Engineer: The target is Lar, a restriction alleviation protein from Lachnospiraceae, or possibly one domain of it: MRKEWIDIIPQIANDFDSIHQIKCPNCGKNEMEYIYIGDKKTKIGYLQIWCNECLKGIYVSRAVAPQNARFVTYDDDLKNIVPKYEFIEG

The starting binder is a nanobody: QVQLVETGGGLVQAGGSLRLSCVASGGSFSLFRVGWFRQAPGKERDFVAGIRWLGGSTYYQDSVKGRFTISRDNAKNTVYLQMNSLKPEDTAVYYCKAIVFPGSEPGVIEKVWGRGTLVTVSS

Co-folded model of the target and the binder:
């Protein structure tokens, strides 16, 4: 289960907007979303990927935000950016 | 209770254009995502286009990129879908879906669907 979620990362690496073409590995709906969260200067932080339909997702630590990825800093208020979701076991 | 009403559907010739509207009303809520989905006869309901309410960025199914444009009017809690260069395969019932933050607990979302509006594209 977690492997299918991790495999989304290479699928969107060349075009992050392509995540919206990907069906959720858990529920099969086109409701996938991602965000990189990290330090403003270094871009080092973590990546979250989740489904807005079933509210399952993963968290990937030690991720560096690519230049064209959706990115917010640790100073930003996340309450309207990332909904509460359950982590996939793995 | 949040309600969504779609308007703007109808019959149009191939190559033509339509503009759909979705109005969100009722209660206290904050919009998180609003999107358009469509269901053609005999098929599952499929994603068409969406807008992230914070920041206003948009995203599209590959089959409609360059032809359809999603936009919003924040003051009216309204989302639009401008559909250009319509093809017979675009014929479907178009549904608006909103994901909202309904209030008291941060990060908790609620999903709401509209009733749909029929778009028929004749050849």
């Amino acid at each position: 289960m977690r492997k299918e979620w991790i495999d989304i990362i290479p699928q969107i690496a060349n075009d992050f907007d392509s995540i919206h073409q990907i069906k959720c590995p858990n529920c099969g709906k086109n409701e996938m979303e991602y965000i990189y969260i990290g330090d403003k200067k270094t871009k080092i932080g973590y990546l979250q990927i989740w489904c807005n339909e079933c509210l399952k997702g993963i968290y990937v630590s030690r991720a560096v935000a690519p230049q064209n990825a959706r990115f917010v800093t640790y100073d930003d208020d996340l309450k309207n950016i990332v909904p509460k979701y359950e982590f996939i076991e793995g | 209770q949040v309600q969504l009403v779609e308007t703007g559907g109808g019959l149009v010739q191939a190559g033509g254009s339509l503009r759909l509207s979705c109005v969100a009303s009722g209660g206290s809520f904050s919009l998180f995502r609003v999107g358009w989905f469509r269901q053609a006869p005999g098929k599952e309901r499929d994603f068409v286009a969406g807008i992230r309410w914070l920041g206003g960025s948009t995203y599209y199914q590959d089959s409609v990129k360059g032809r359809f444009t999603i936009s919003r009017d924040n003051a009216k809690n309204t989302v639009y879908l401008q559909m250009n260069s319509l093809k017979p395969e675009d014929t479907a019932v178009y549904y608006c879906k909103a994901i909202v933050f309904p209030g008291s607990e941060p990060g908790v979302i609620e999903k709401v669907w509209g009733r749909g509006t029929l778009v028929t594209v004749s050849s």

Where does it sit?

Analyst: It is modelled against the target's helical His20, strand residues Glu33 and Leu55, and loops bearing Glu31, Asn52, Glu53, Arg70 and Asn80 to Lys84. Numbering is sequential along each chain, not by an antibody scheme. Every structure and outcome here comes from computation, not from an assay.

Engineer: With F32M in CDR1 and R52Y in CDR2, would the binder hold on more firmly?

Analyst: Yes, more firmly in the prediction, so both carry forward. Binder Phe32 lies against target Asn80, Ile81 and Pro83, while Met32 meets Glu33, Asn52 and Pro83. Binder Arg52 forms a salt bridge with target Glu33 but sits near the positive Arg70; Tyr52 rests against both. Relieving that repulsion may help, though neither substitution is tested alone.

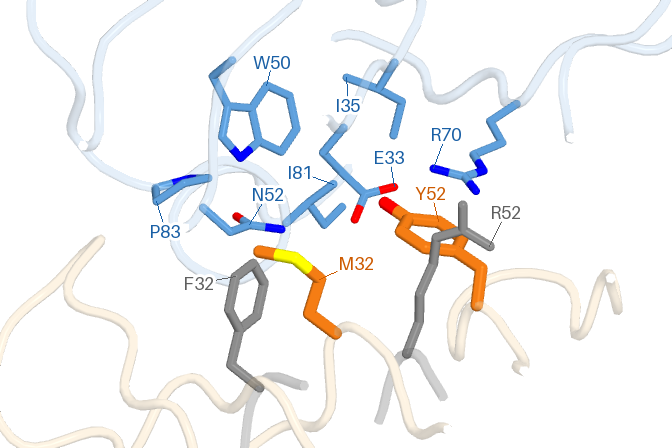
F32M and R52Y near target Glu33, Asn52, Arg70 and Pro83, with old side chains gray, new ones orange and target residues blue. Throughout, dashed lines are the polar contacts of just the one model drawn; the text goes by what most predictions agree on, which may be fewer bonds.

Engineer: Would ordering K111N, in CDR3, give me a better binder?

Analyst: No, a worse one is predicted. In the best design so far, binder Lys111 forms a salt bridge with target Glu53. Asparagine trades that for a hydrogen bond to the target's Asn52 backbone, which alone seems too little compensation.

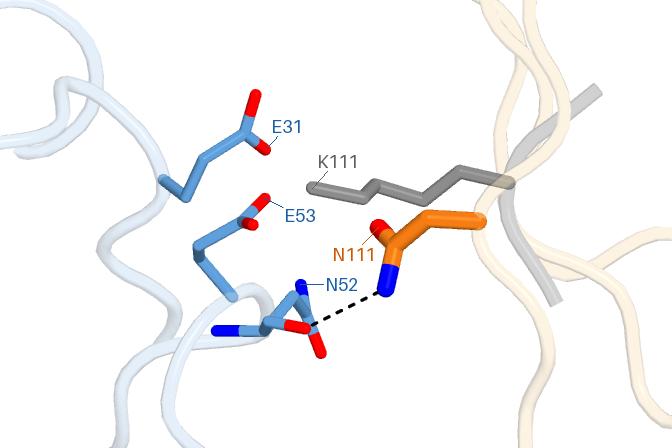
K111N beside target Glu31, Asn52 and Glu53.

Engineer: How do you rate R33S, in CDR1, with K111R?

Analyst: Very harmful to binding, the prediction suggests. Serine cannot keep the salt bridge from binder Arg33 to target Glu33, whereas arginine preserves the charge at 111. This mutant cannot be placed reliably on the target, so the cause stays uncertain.

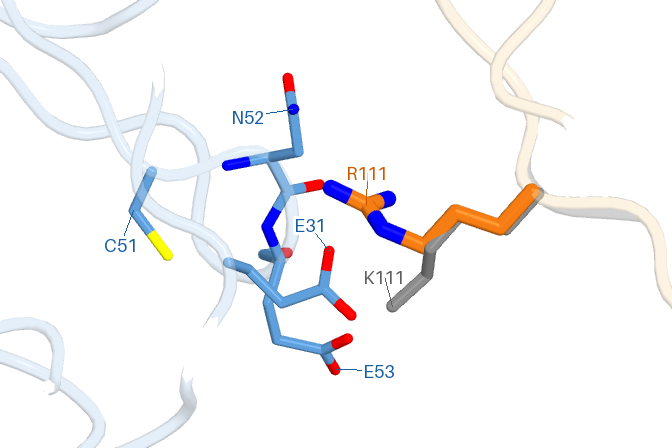
K111R laid onto the earlier design's pose, near target Glu31, Asn52 and Glu53.

Engineer: Would the nanobody bind better or worse after K111H?

Analyst: Better, as computed, and His111 is kept. Like asparagine, it gives up the salt bridge to target Glu53 and hydrogen-bonds to the Asn52 backbone, but its ring also rests against Asn52. That added fit plausibly separates the two.

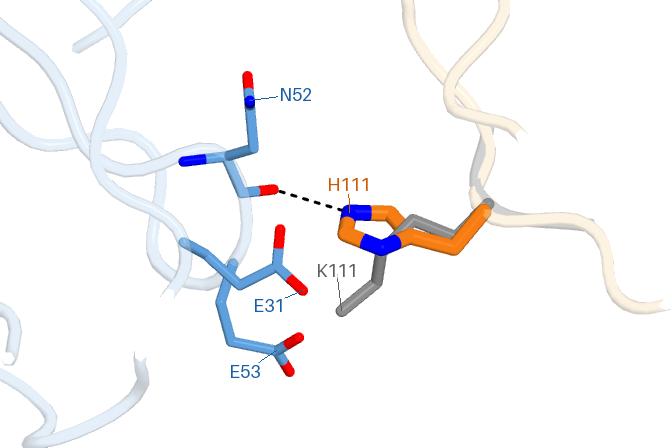
K111H beside target Glu31, Asn52 and Glu53.

Engineer: Following S57M, T58S and Y59F in CDR2, plus P106G in CDR3, how does the mutant compare?

Analyst: It is predicted to bind far worse than the best design so far. Binder Ser57's hydrogen bond to target Asp17 disappears, as does Thr58's faint contact, though Phe59 still meets Asp17 and His20. Binder Pro106 leans on target Lys79, which glycine only grazes. The whole pose shifts, perhaps through a lost anchor and a looser loop.

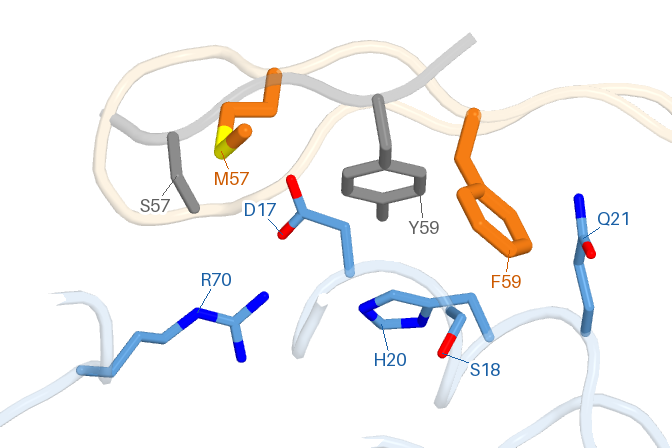
Y59F and S57M near target Asp17, His20 and Arg70.

Engineer: Would L54I and S57E, both in CDR2, disrupt binding?

Analyst: No, predicted binding looks undisturbed, but without a gain this mutant is set aside. Binder Ile54 keeps leucine's contact with target Ile81, reaches Asn80 and hydrogen-bonds through its backbone to Arg70. Binder Glu57 swaps serine's bond to target Asp17 for a salt bridge with Arg70. Contacts with target Lys79 fall away, so gains and losses may cancel.

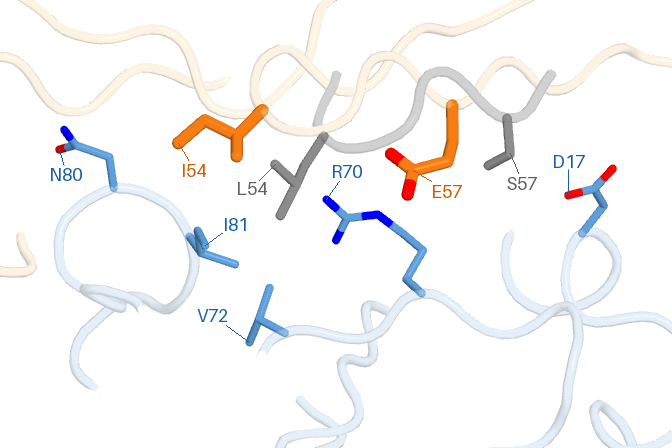
L54I and S57E near target Asp17, Arg70, Asn80 and Ile81.

Engineer: Would F101M and P106Y in CDR3 give a firmer hold?

Analyst: No, the modelled hold is less firm. Binder Phe101 spans target Lys79 through Pro83, and methionine misses Ile81 and Val82. Binder Tyr106 meets target Lys79 much as proline does. Thinner coverage of that hydrophobic stretch is a plausible cause, though not an isolated one.

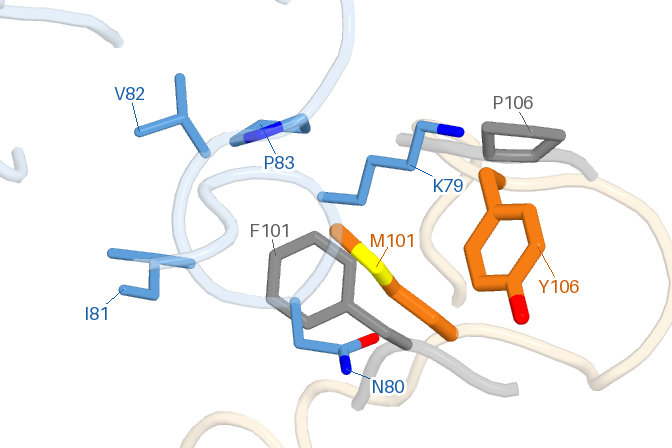
F101M and P106Y along target Lys79 to Pro83.

Engineer: Would L54P with P106R be a better binder than I have now?

Analyst: No, a far worse one is expected, with no trustworthy pose to inspect. Binder Leu54 and Pro106 normally touch target Ile81 and Lys79, respectively. Proline might distort CDR2, and arginine might repel that lysine, but both ideas are conjecture.

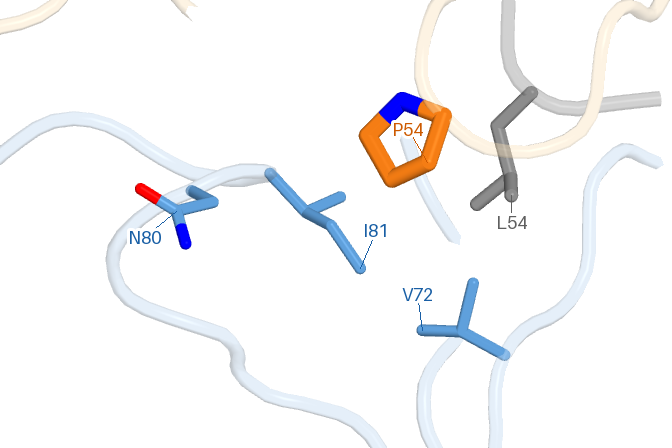
L54P near target Val72, Asn80 and Ile81.

Engineer: How do you rate V100I in CDR3?

Analyst: Most likely neutral, going by the prediction. Neither side chain makes lasting contact with the target, so the extra carbon probably has nothing to engage. The binder keeps Val100.

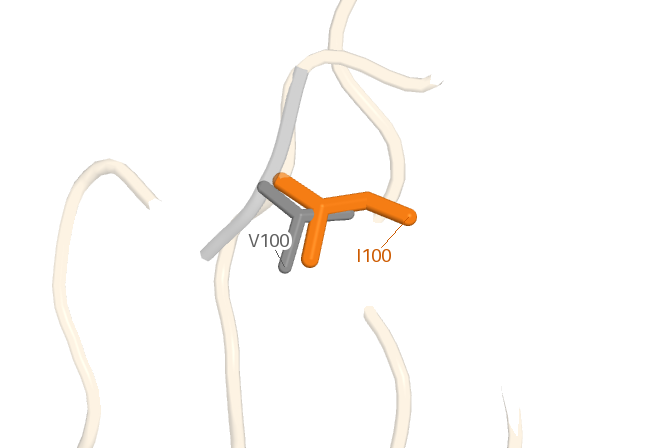
V100I, with no target residue close enough to be drawn.

Engineer: Is binding better or worse after M32S, T58R, F101N and H111K?

Analyst: Far worse, as computed. The binder gives up Met32 and Phe101, which both cover target Pro83, and the His111 ring against target Asn52, while position 58 gains a charge near target Asp17. Small polar residues probably replace that packing poorly, but no dependable structure emerges to confirm it.

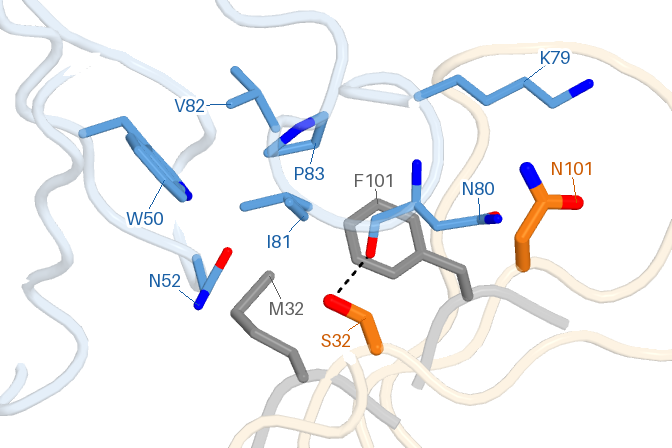
F101N and M32S near target Asn52 and Lys79 to Pro83.

Engineer: How does a mutant with R33K, L54I, S57E and G103E compare with the best design so far?

Analyst: It is predicted to bind better, and all four carry forward. Binder Arg33 reaches target His20, Glu31 and Glu33, whereas Lys33 concentrates on Glu33, with packing and a salt bridge. Binder Ile54 and Glu57 again engage target Arg70, and Glu103 in CDR3, like the glycine, has no stable contact. Since L54I with S57E is neutral, the gain presumably involves R33K, G103E or their interplay with that pair.

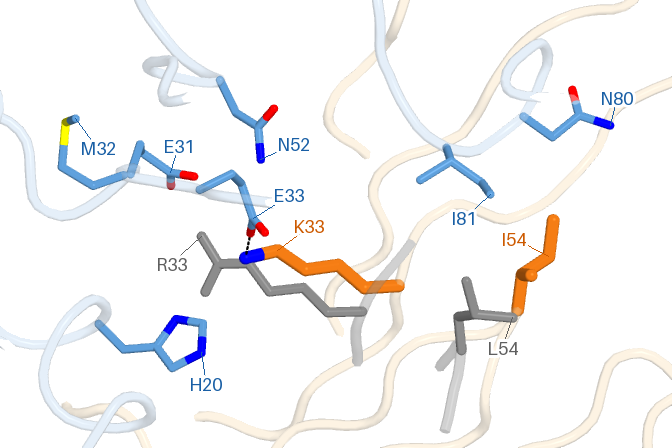
R33K and L54I near target His20, Glu31, Glu33, Asn80 and Ile81.

Engineer: Would Y52L disrupt binding?

Analyst: Yes, modelled binding weakens. Binder Tyr52 now hydrogen-bonds to target His20 and Glu33 and lies against both, as well as Arg70. Leucine retains only the Arg70 contact. This polar patch appears to suit a long ring tipped with a hydroxyl.

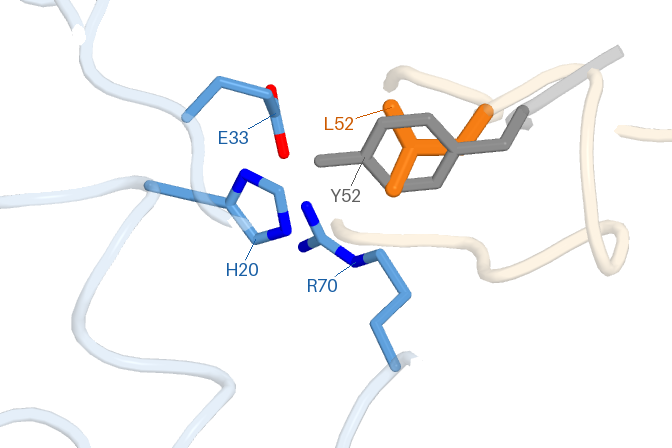
Y52L among target His20, Glu33 and Arg70.

Engineer: With I109H in CDR3, would the binder hold on more firmly?

Analyst: No, much less firmly in the prediction. Binder Ile109 nestles against target Asn52, Leu55 and Pro83. Histidine keeps those partners and adds a hydrogen bond to the Asn52 backbone, so its own contacts do not explain the drop. Burying a polar ring there may be costly, and binder Met32 also slips off target Pro83.

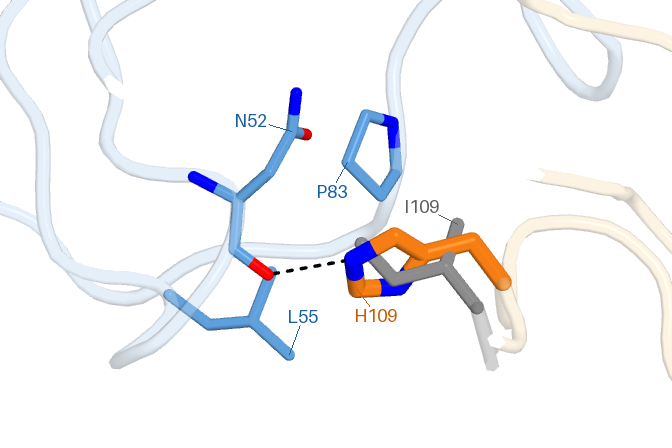
I109H against target Asn52, Leu55 and Pro83.

Engineer: Would ordering I99R with I109L, both in CDR3, get me a better binder?

Analyst: No, a worse one is expected. Binder Arg99 keeps isoleucine's contact with target Asn52 and adds salt bridges to Glu31 and Glu53. However, binder Leu109 misses target Leu55, and binder His111 loses its hydrogen bond. The new charge pairs seemingly cannot offset a poorer fit.

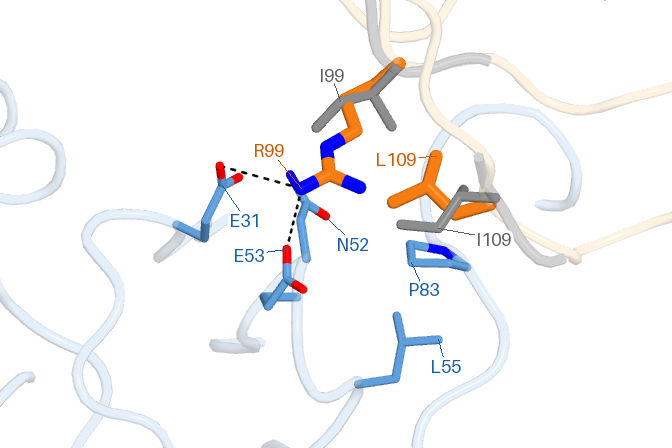
I109L and I99R near target Glu31, Asn52, Glu53, Leu55 and Pro83.

Engineer: How do you rate T58I with F101G?

Analyst: Harmful, most likely, by the computed result. Binder position 58 only brushes target Asp17 either way. Glycine at 101 abandons target Asn80 through Pro83, and binder Met32 shifts onto part of that stretch. The missing ring is the likelier cause.

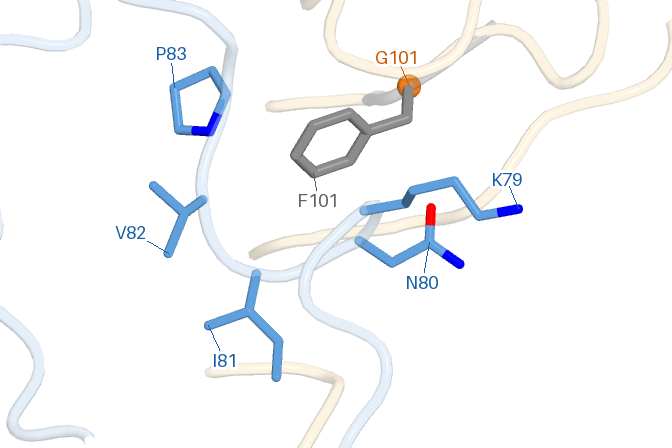
F101G along target Lys79 to Pro83.

Engineer: Would it bind better or worse after F101S and I109V?

Analyst: Worse, according to the prediction. Binder Ser101 merely skims target Asn80, where phenylalanine covers the loop. Binder Val109 holds target Leu55 and Pro83 but loses Asn52. Both substitutions shrink the hydrophobic surface, and either could contribute.

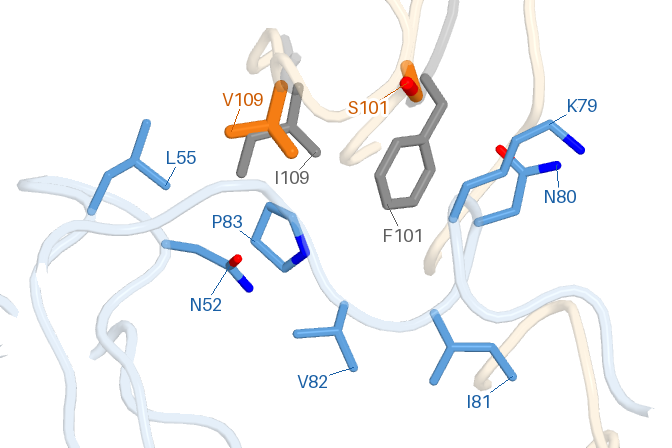
I109V and F101S near target Asn52, Leu55 and Lys79 to Pro83.

Engineer: Following S30R in CDR1, with Y52F, F101L and I109T, how does the mutant compare?

Analyst: Its predicted binding is far worse, and its placement is unresolved. The substitutions remove the hydroxyls through which binder Ser30 may bond to target Asn80, and binder Tyr52 to target His20 and Glu33. They also shrink both CDR3 side chains beside target Pro83. The blame cannot be apportioned.

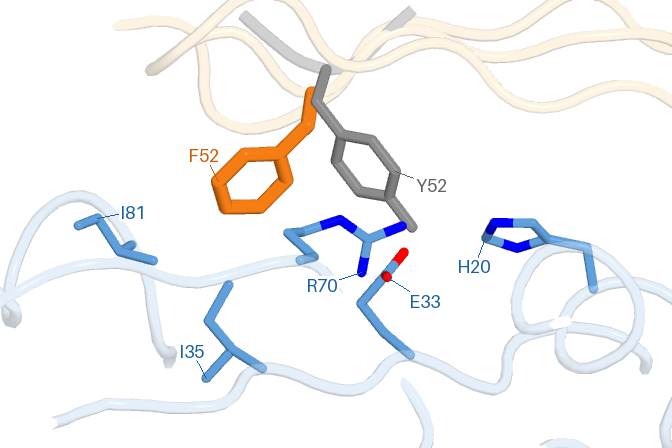
Y52F near target His20, Glu33 and Arg70.

Engineer: Which design is best overall?

Analyst: The one carrying F32M, R33K, R52Y, L54I, S57E, G103E and K111H. Its interface is confidently modelled, and it is predicted to bind far better than the start: QVQLVETGGGLVQAGGSLRLSCVASGGSFSLMKVGWFRQAPGKERDFVAGIYWIGGETYYQDSVKGRFTISRDNAKNTVYLQMNSLKPEDTAVYYCKAIVFPESEPGVIEHVWGRGTLVTVSS

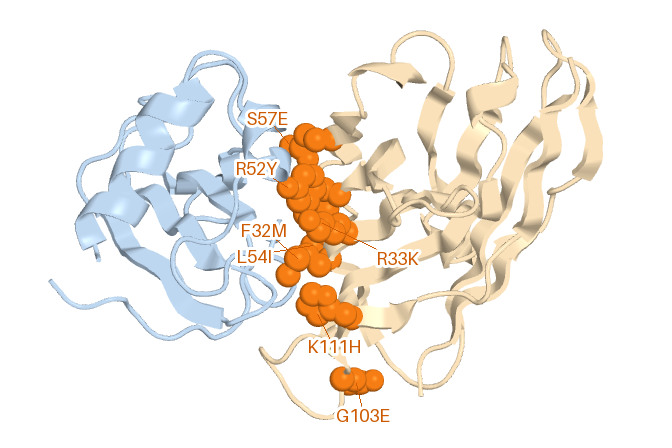
The final complex, with the target pale blue, the binder pale orange and side chains that differ from the start as orange spheres.

Engineer: What does this target want from a binder?

Analyst: The predictions favor hydrophobic cover around target Pro83, from an aromatic Phe101, a branched Ile109 and the neighboring Met32 on the binder. They also favor rings that both pack and hydrogen-bond: binder Tyr52 at target His20 and Glu33, and binder His111 at target Asn52. In the favored design, binder Lys33, Lys97 and Glu57 pair with target Glu33, Glu31 and Arg70, respectively, though no pair's own worth is established.

The predictions disfavor leucine at binder position 52, histidine at 109 and asparagine at 111. Every mutant replacing Phe101 or Pro106 also fares worse, although each carries other substitutions. Avoid giving up close packing just to add a salt bridge or hydrogen bond.